# A minibinder against a bacterial 8-oxo-dGTP diphosphatase

Target, 8-oxo-dGTP diphosphatase: MSSADAPRQRIAVVGAAIVQGDRCLAAQRSAQMPLPLQWEFPGGKVELGEDPRAALRRELREELGVDVEVGELLGTGSARQGEVEIVLDVYLARLVGGELHPREHARVGWFTAEELRGLEWAEADVPAVERVCGMLEGERRERPSDPSTA

Starting binder: SEEIEALVRRLRRAIRRLRDDPRSGEESFREAERLAPELIMAAVNYPAFNAVLNFFQAVSYAERRRNEESYEAIAELLERQLDGVERVVRRE

Structure prediction before any mutation:
Amino acid sequence: MSSADAPRQRIAVVGAAIVQGDRCLAAQRSAQMPLPLQWEFPGGKVELGEDPRAALRRELREELGVDVEVGELLGTGSARQGEVEIVLDVYLARLVGGELHPREHARVGWFTAEELRGLEWAEADVPAVERVCGMLEGERRERPSDPSTA
Amino acid sequence: SEEIEALVRRLRRAIRRLRDDPRSGEESFREAERLAPELIMAAVNYPAFNAVLNFFQAVSYAERRRNEESYEAIAELLERQLDGVERVVRRE
Repeated sequence: MSSADAPRQRIAVVGAAIVQGDRCLAAQRSAQMPLPLQWEFPGGKVELGEDPRAALRRELREELGVDVEVGELLGTGSARQGEVEIVLDVYLARLVGGELHPREHARVGWFTAEELRGLEWAEADVPAVERVCGMLEGERRERPSDPSTA
Repeated sequence: SEEIEALVRRLRRAIRRLRDDPRSGEESFREAERLAPELIMAAVNYPAFNAVLNFFQAVSYAERRRNEESYEAIAELLERQLDGVERVVRRE
């Protein structure tokens, strides 16, 4: 039990680490302010009875105008305030259609692993960031064939 | 909904005080902190949810930064996010 002992409401949210080549999409809802918001993986709420991957496809269509293929779960994070806890599952995703048109975000960008680590991330998104970075770096670091065995 | 609209009005007033009256800034910010969970729970089944989620997270972020940022900067952040909520609520 939490130290608060009060009932806690948990709200399920999904996000997508959309990967293209050696880069991943990240979004920021408030830029160009004295205190801008942190970066996040785009996504939204899982509706009651909705499959999380279906929710993510729906949300990305609404928010960004794109269709994605949703892959593995990369990580789960949370953020709590008062009696409410947001639980975020971040999935690997790849673009399969549509044209990227951010509708609610102030900025979006495609970032390499090094750049992703330099962003200030929303608390709930953090657990997935290093997983994405490792995957992006694996894509770039191809091992050369061993010349002695080739 | 009427509950969402009422909470938004209360939040707007608290955030305005946060900007305009620095001597009561801590009290005003704590009021916003108390109301944010109420707003997201009221919005959980409404189209405004994602905008409210963004506002909810902005309050949490401002809490972590309150000793490093002016109340004016925090108020501008929260006002901007609450504007987003209002746009969706008016549409629905």

All structures and binding changes described here were computed, and none was measured.

## The binder's helical face

The first variant combined I40K, N54S, L77A and R80K in the binder. It was predicted to engage the target far less strongly than the baseline, the best design so far, and could not be placed reliably. The binder's I40 had rested against the target's I11 and V84, N54 against its R29, and L77 and R80 against its M33. Putting a charge on a nonpolar patch and shortening a leucine were both plausible costs, but their effects could not be separated.

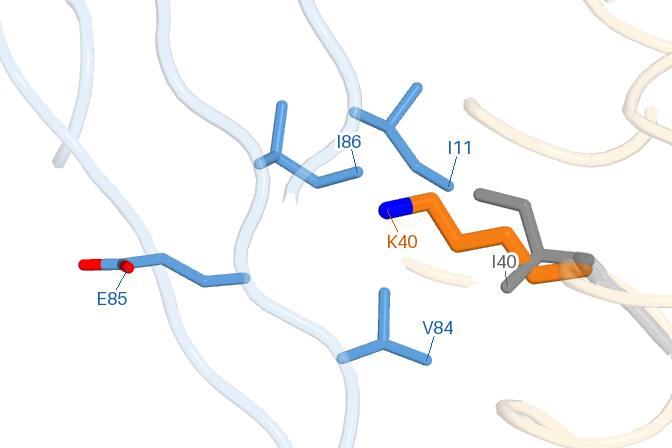
I40K, laid onto the earlier pose, near the target's I11, V84 and I86, with the old side chain gray, the new one orange and target residues blue. Each close-up shows one of several predicted models, with close polar atoms joined by dashes; some don't hold up in repeat predictions, and the text doesn't count them.

Following S60E and Y61H, the binder was predicted to bind about as strongly as before, and neither substitution was kept. Histidine preserved the tyrosine's contacts with the target's L35, L37 and Q38, trading a hydrogen bond to E120 for bonds to Q38 and the P36 backbone. Glutamate reached the target's A79, but lost serine's backbone bond to the target's Q81 and sat near the like charge of E123. Gains and losses may have cancelled.

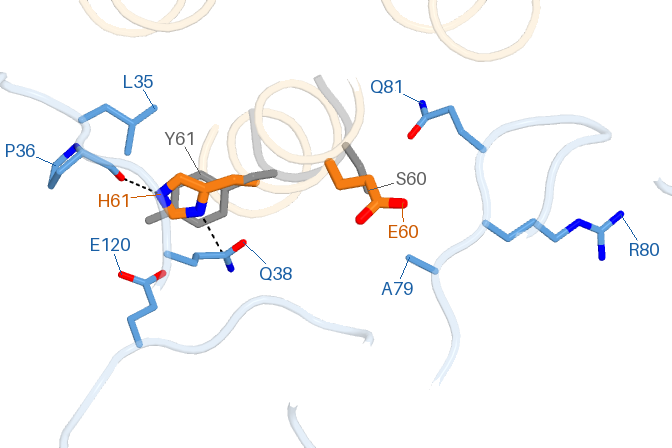
Y61H and S60E near the target's L35, P36, Q38, A79, Q81 and E120.

The F49I, R65H, L77A and R80A variant was expected to bind less tightly than the baseline. Each new side chain was smaller. I49 no longer reached the target's I11, and H65 made a hydrogen bond to its E120 in place of a salt bridge. A77 held only the target's L35, giving up M33 and L37, while A80 made no lasting contact. Poorer coverage of nonpolar surface probably contributed.

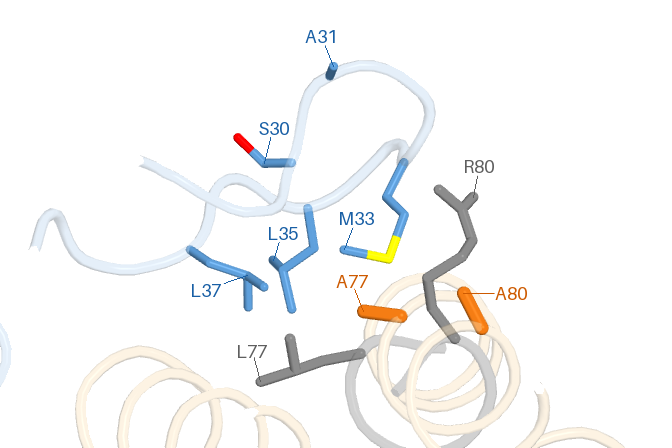
L77A and R80A beside the target's M33, L35 and L37.

Together, N50H, S60Y, E76F and L77W left predicted affinity lower. H50 found hydrogen bonds to the target's R29 and E63, and Y60 found one to its E123. However, F76 lost the target's M33 and P34, and W77 retained only L35. The binder's R64 and R65 also lost bonds to the target's Q38 and E120, respectively. Larger side chains had not improved the fit along this loop.

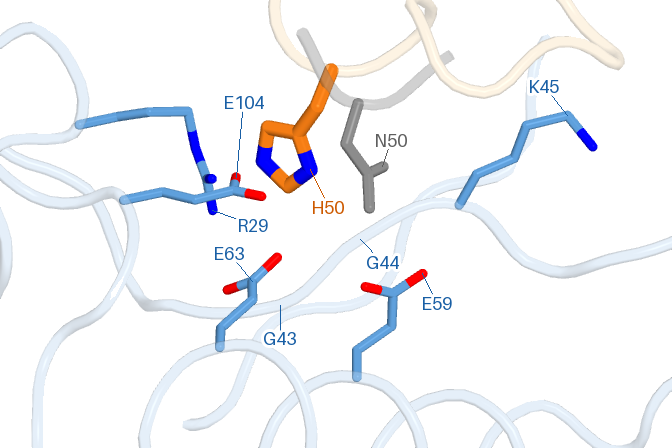
N50H among the target's R29, K45, E59 and E63.

## Around the target's M33 to Q38 loop

The predicted effect of E69D on binding was essentially no change, so the starting design remained the baseline. The shorter aspartate fell out of contact with the target's L35. Elsewhere, the binder's R64 and R65 again lost their bonds to the target's Q38 and E120, while I40, N50 and F56 gained contacts. The interface seemed able to absorb this rearrangement.

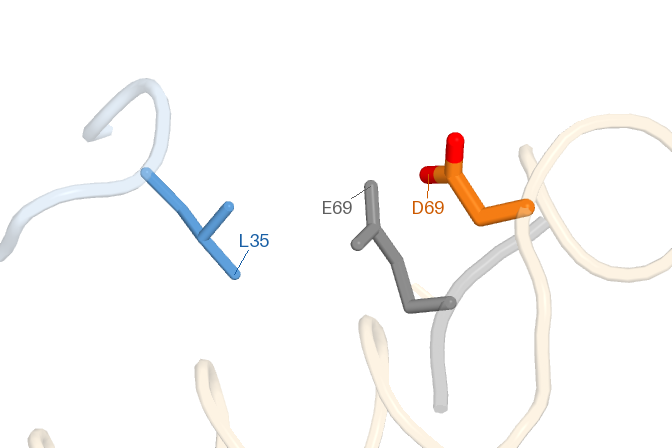
E69D beside the target's L35.

The V59H, R64A, R65V and E69N variant was predicted to engage the target far less strongly than the baseline, and no trustworthy complex emerged. The binder's R64 and R65 had formed salt bridges with the target's E123 and E120, V59 had touched its Q81, and E69 its L35. Removing both positive charges opposite an acidic patch was a likely cost, though it was not tested alone.

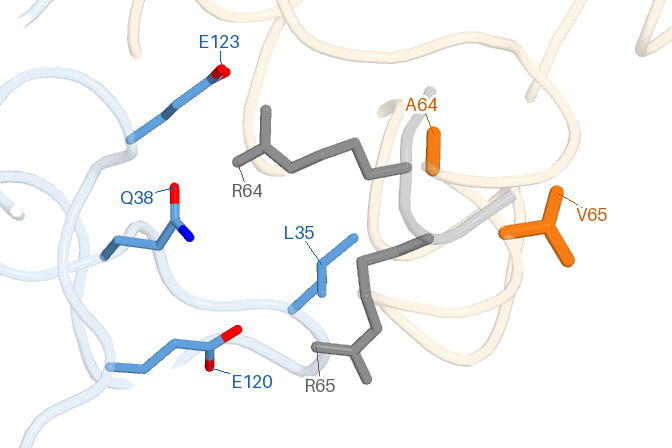
R64A and R65V, laid onto the earlier pose, near the target's L35, Q38, E120 and E123.

With E76K and R80W, modelled binding was about as strong as before, and the pair was set aside. K76 still touched the target's P34, though no longer M33, and W80 lay against M33 as the arginine had. The binder's A73 also gained contact with P34. Tolerance of such different side chains suggested that this edge depended little on a particular charge.

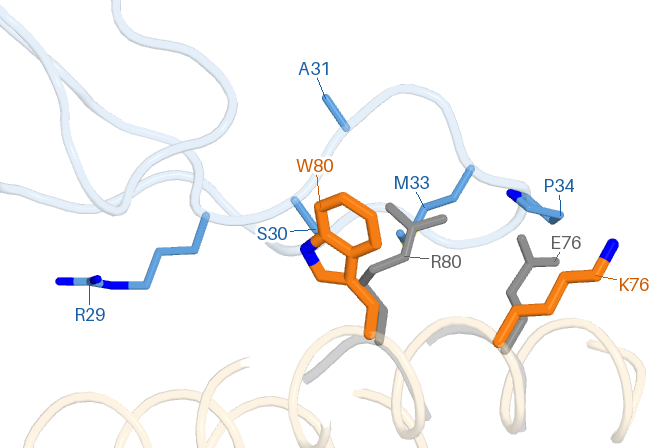
R80W and E76K near the target's M33 and P34.

The M41W, Q57N, A73Q and E76D variant was expected to bind far less tightly than the baseline, and its position on the target was unresolved. The binder's M41 had fitted against the target's Q9 and V84, and E76 against its M33 and P34, whereas Q57 and A73 had only grazed the surface. A rigid tryptophan may have been too bulky to replace the flexible methionine, but any of the substitutions could have contributed.

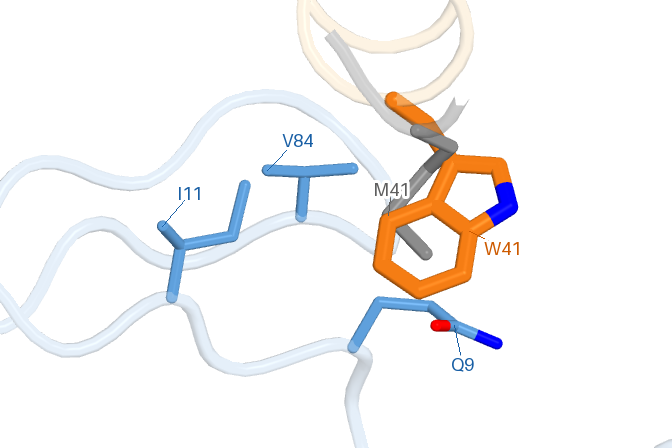
M41W near the target's Q9, I11 and V84.

Y61L left predicted affinity higher, and this variant became the baseline. Leucine kept the tyrosine's contacts with the target's L35, L37 and Q38, while giving up E120 and the hydrogen bond to it. Histidine had also dropped that bond without an overall penalty, albeit alongside S60E. The bond therefore appeared dispensable, and a compact nonpolar side chain probably suited the target's leucines better than a polar ring did.

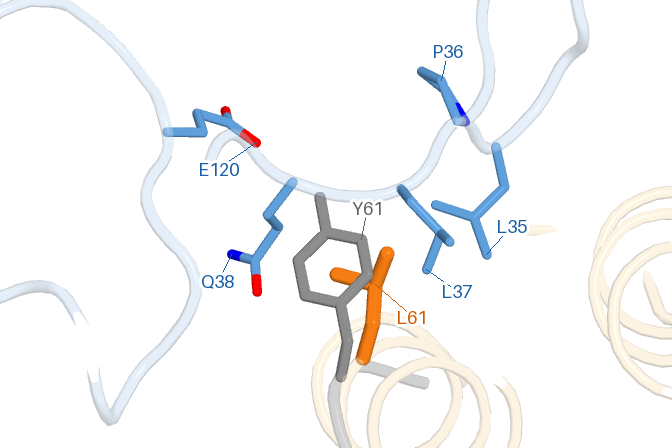
Y61L near the target's L35, L37, Q38 and E120.

## The margins of the interface

For E33D, the binding prediction was a large loss, with no dependable placement of the binder. Its E33, on helix 2, had only brushed the target's Q81, so the contacts did not explain the result. Aspartate is less favorable in helices than glutamate, but a structural cause remained conjecture.

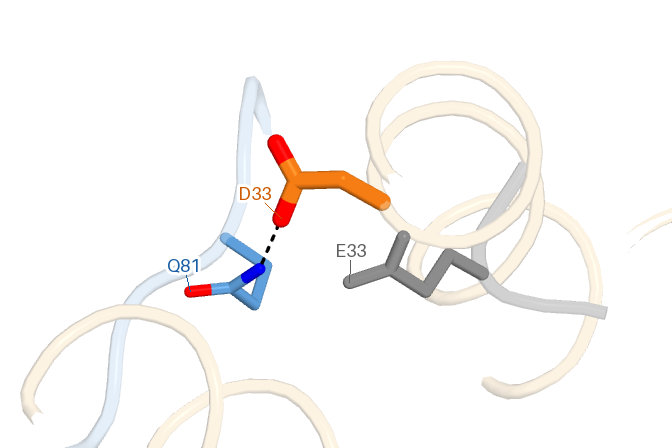
E33D near the target's Q81.

The binder's Q81N variant was predicted to engage the target less strongly than the baseline did. Its glutamine on helix 4 had lain against the target's L37, which the shorter asparagine did not hold. The binder's L61 also lost the target's L35, and E76 lost its M33. A new hydrogen bond from the binder's E63 to the target's Q81 apparently did not compensate for this looser hold on the loop.

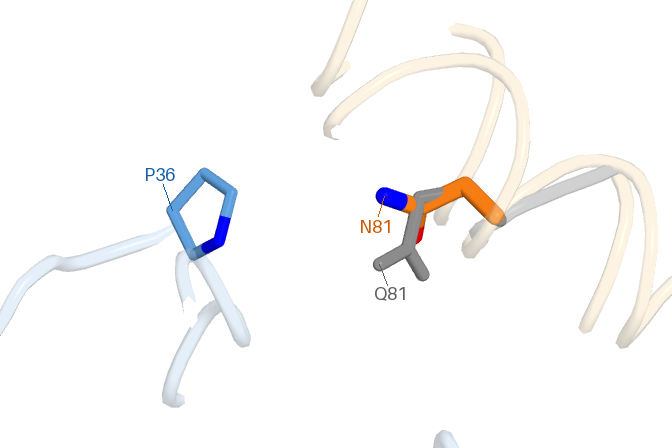
The binder's Q81N near the target's P36, with the old binder laid onto the new pose.

Following R64T and L77M, the binder was modelled as binding more weakly. Methionine covered the target's L35 and L37, as leucine had in this baseline, and also reached M33, although the binder's E76 lost that residue. Threonine gave up arginine's hydrogen bond to the target's Q38 and made no stable contact. That made R64T the likelier cause, without isolating it.

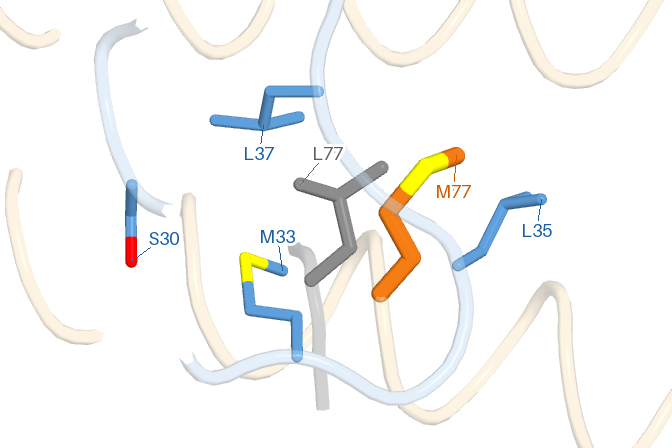
L77M beside the target's M33, L35 and L37.

The N45D and E63Q variant was expected to bind more tightly than the baseline, and both substitutions were carried forward. The binder's E63 had lacked a lasting contact, whereas Q63 formed a hydrogen bond to the target's Q81. D45, like the asparagine before it, only skimmed the target's K45, but it now offered an opposite charge. Either the hydrogen bond or that attraction could have helped.

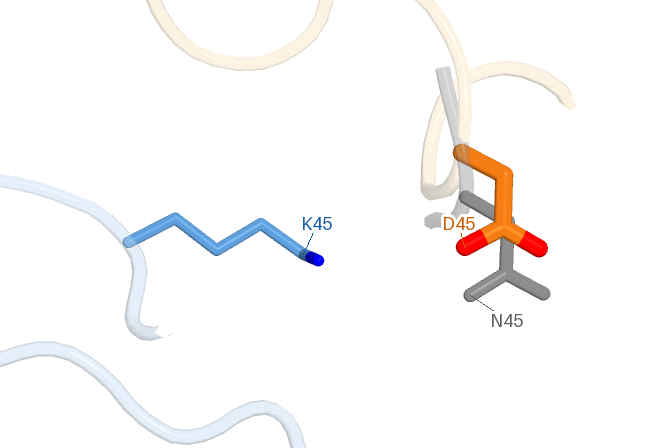
N45D beside the target's K45.

## Helix 2 and the charged pocket near the target's R29

M41V with N50R left predicted affinity about where it was, and the baseline stood. Valine kept the target's Q9 but lost V84. The binder's N50 had by now only faint contacts, and the arginine replacing it bonded to the backbone of the target's G43, close to the positive R29. Repulsion and lost nonpolar contact may have offset the new bond.

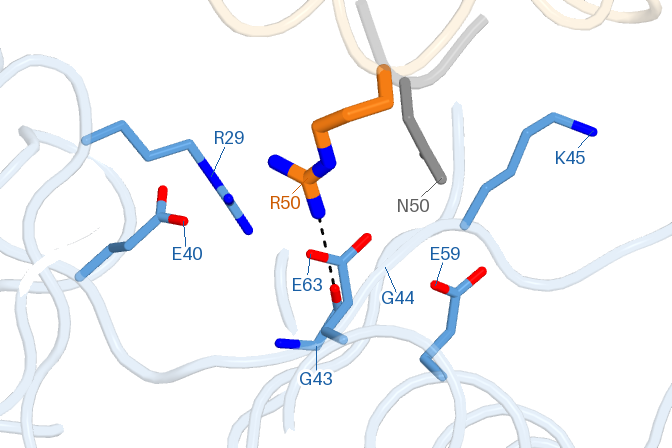
N50R among the target's R29, G43, K45, E59 and E63.

The prediction for P37R, V44G, A58P and E69M was a large loss of binding, and the complex was too uncertain to interpret. The binder's P37 had nestled against the target's Q81 and V84, while V44 had covered its I11 and K45. Glycine removed the valine side chain, and proline at 58 risked disrupting helix 3, so both fit and fold may have suffered.

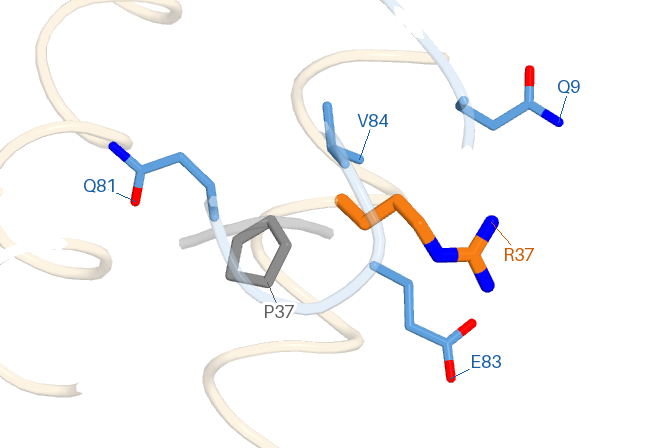
P37R near the target's Q9, Q81, E83 and V84.

The A36V, N50R, N54D and Q57N variant was predicted to engage the target more strongly than the baseline, and replaced it. V36 added contact with the target's Q81, while N57 stayed marginal. D54 turned a hydrogen bond with the target's R29 into a salt bridge, despite lying near the negative E40. This time R50 formed salt bridges with the target's E59, E62 and E104. Since N50R had brought no net gain alongside M41V, D54 may have helped by balancing R29's charge, though no variant tested that pair alone.

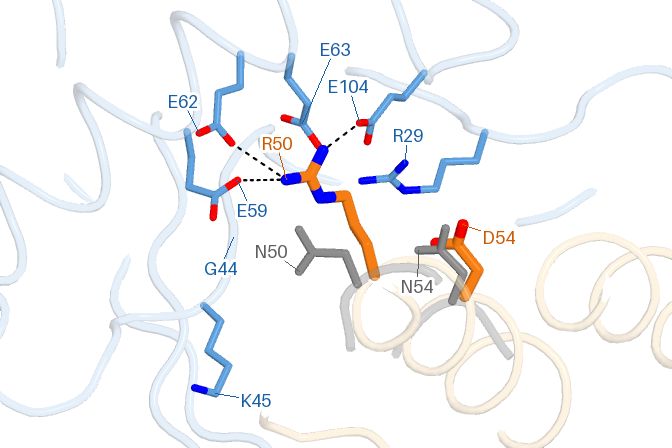
N50R and N54D among the target's R29, E59, E62 and E104.

After E33G and G84W, the binder was predicted to bind more weakly, and both were discarded. Neither original residue had a persistent contact. W84 reached the target's H105 and G33 grazed its Q81, but the binder's R50 lost its salt bridge to the target's E104, and L61 lost L35. The tryptophan may have shifted the binder, or the glycine may have loosened helix 2.

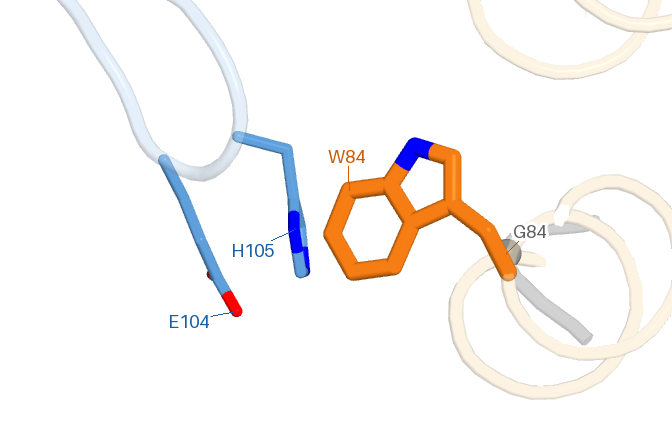
G84W beside the target's E104 and H105.

## The whole interface

The best design carried A36V, N45D, N50R, N54D, Q57N, Y61L and E63Q. It was predicted to bind far more strongly than the start, with a confidently modelled interface.

Final binder: SEEIEALVRRLRRAIRRLRDDPRSGEESFREAERLVPELIMAAVDYPAFRAVLDFFNAVSLAQRRRNEESYEAIAELLERQLDGVERVVRRE

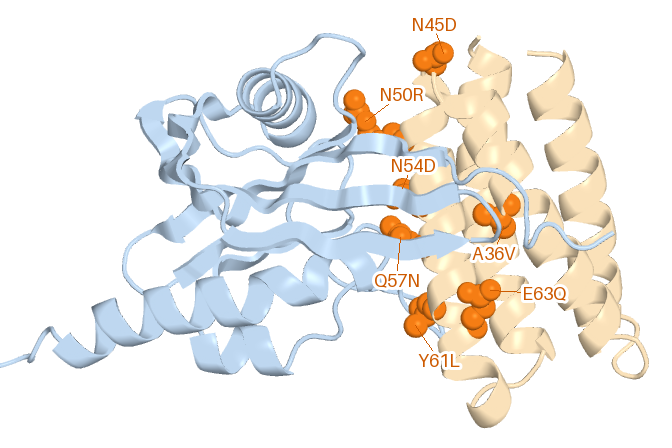
The final complex, with the target pale blue, the binder pale orange and side chains that differ from the start as orange spheres.

The predictions favored nonpolar coverage of two regions. The binder's V36, P37, I40, M41, V44, F49, L53 and F56 covered the target's strands around I11, Q81, V84 and I86. Along the target's M33 to Q38 loop, they favored leucine at binder positions 61 and 77 and glutamine over asparagine at 81, while 69, 76 and 80 tolerated some change.

Around those regions, the favored design matched the target's charges. The binder's R50 paired with the target's E59, E62 and E104, D54 with R29, R64 with E123, and R65 with E120. Its D45 also formed a salt bridge with the target's K45 in this complex, and Q63 bonded to the target's Q81. Most of these residues were tested only in combination, so their individual worth remained uncertain.

The predictions argued against replacing E33 with aspartate, despite its minimal contact. More tentatively, they disfavored removing the binder's R64 and R65, putting alanine or tryptophan at 77, adding charge or bulk at 37, 40 or 41, and introducing glycine or proline into the helices.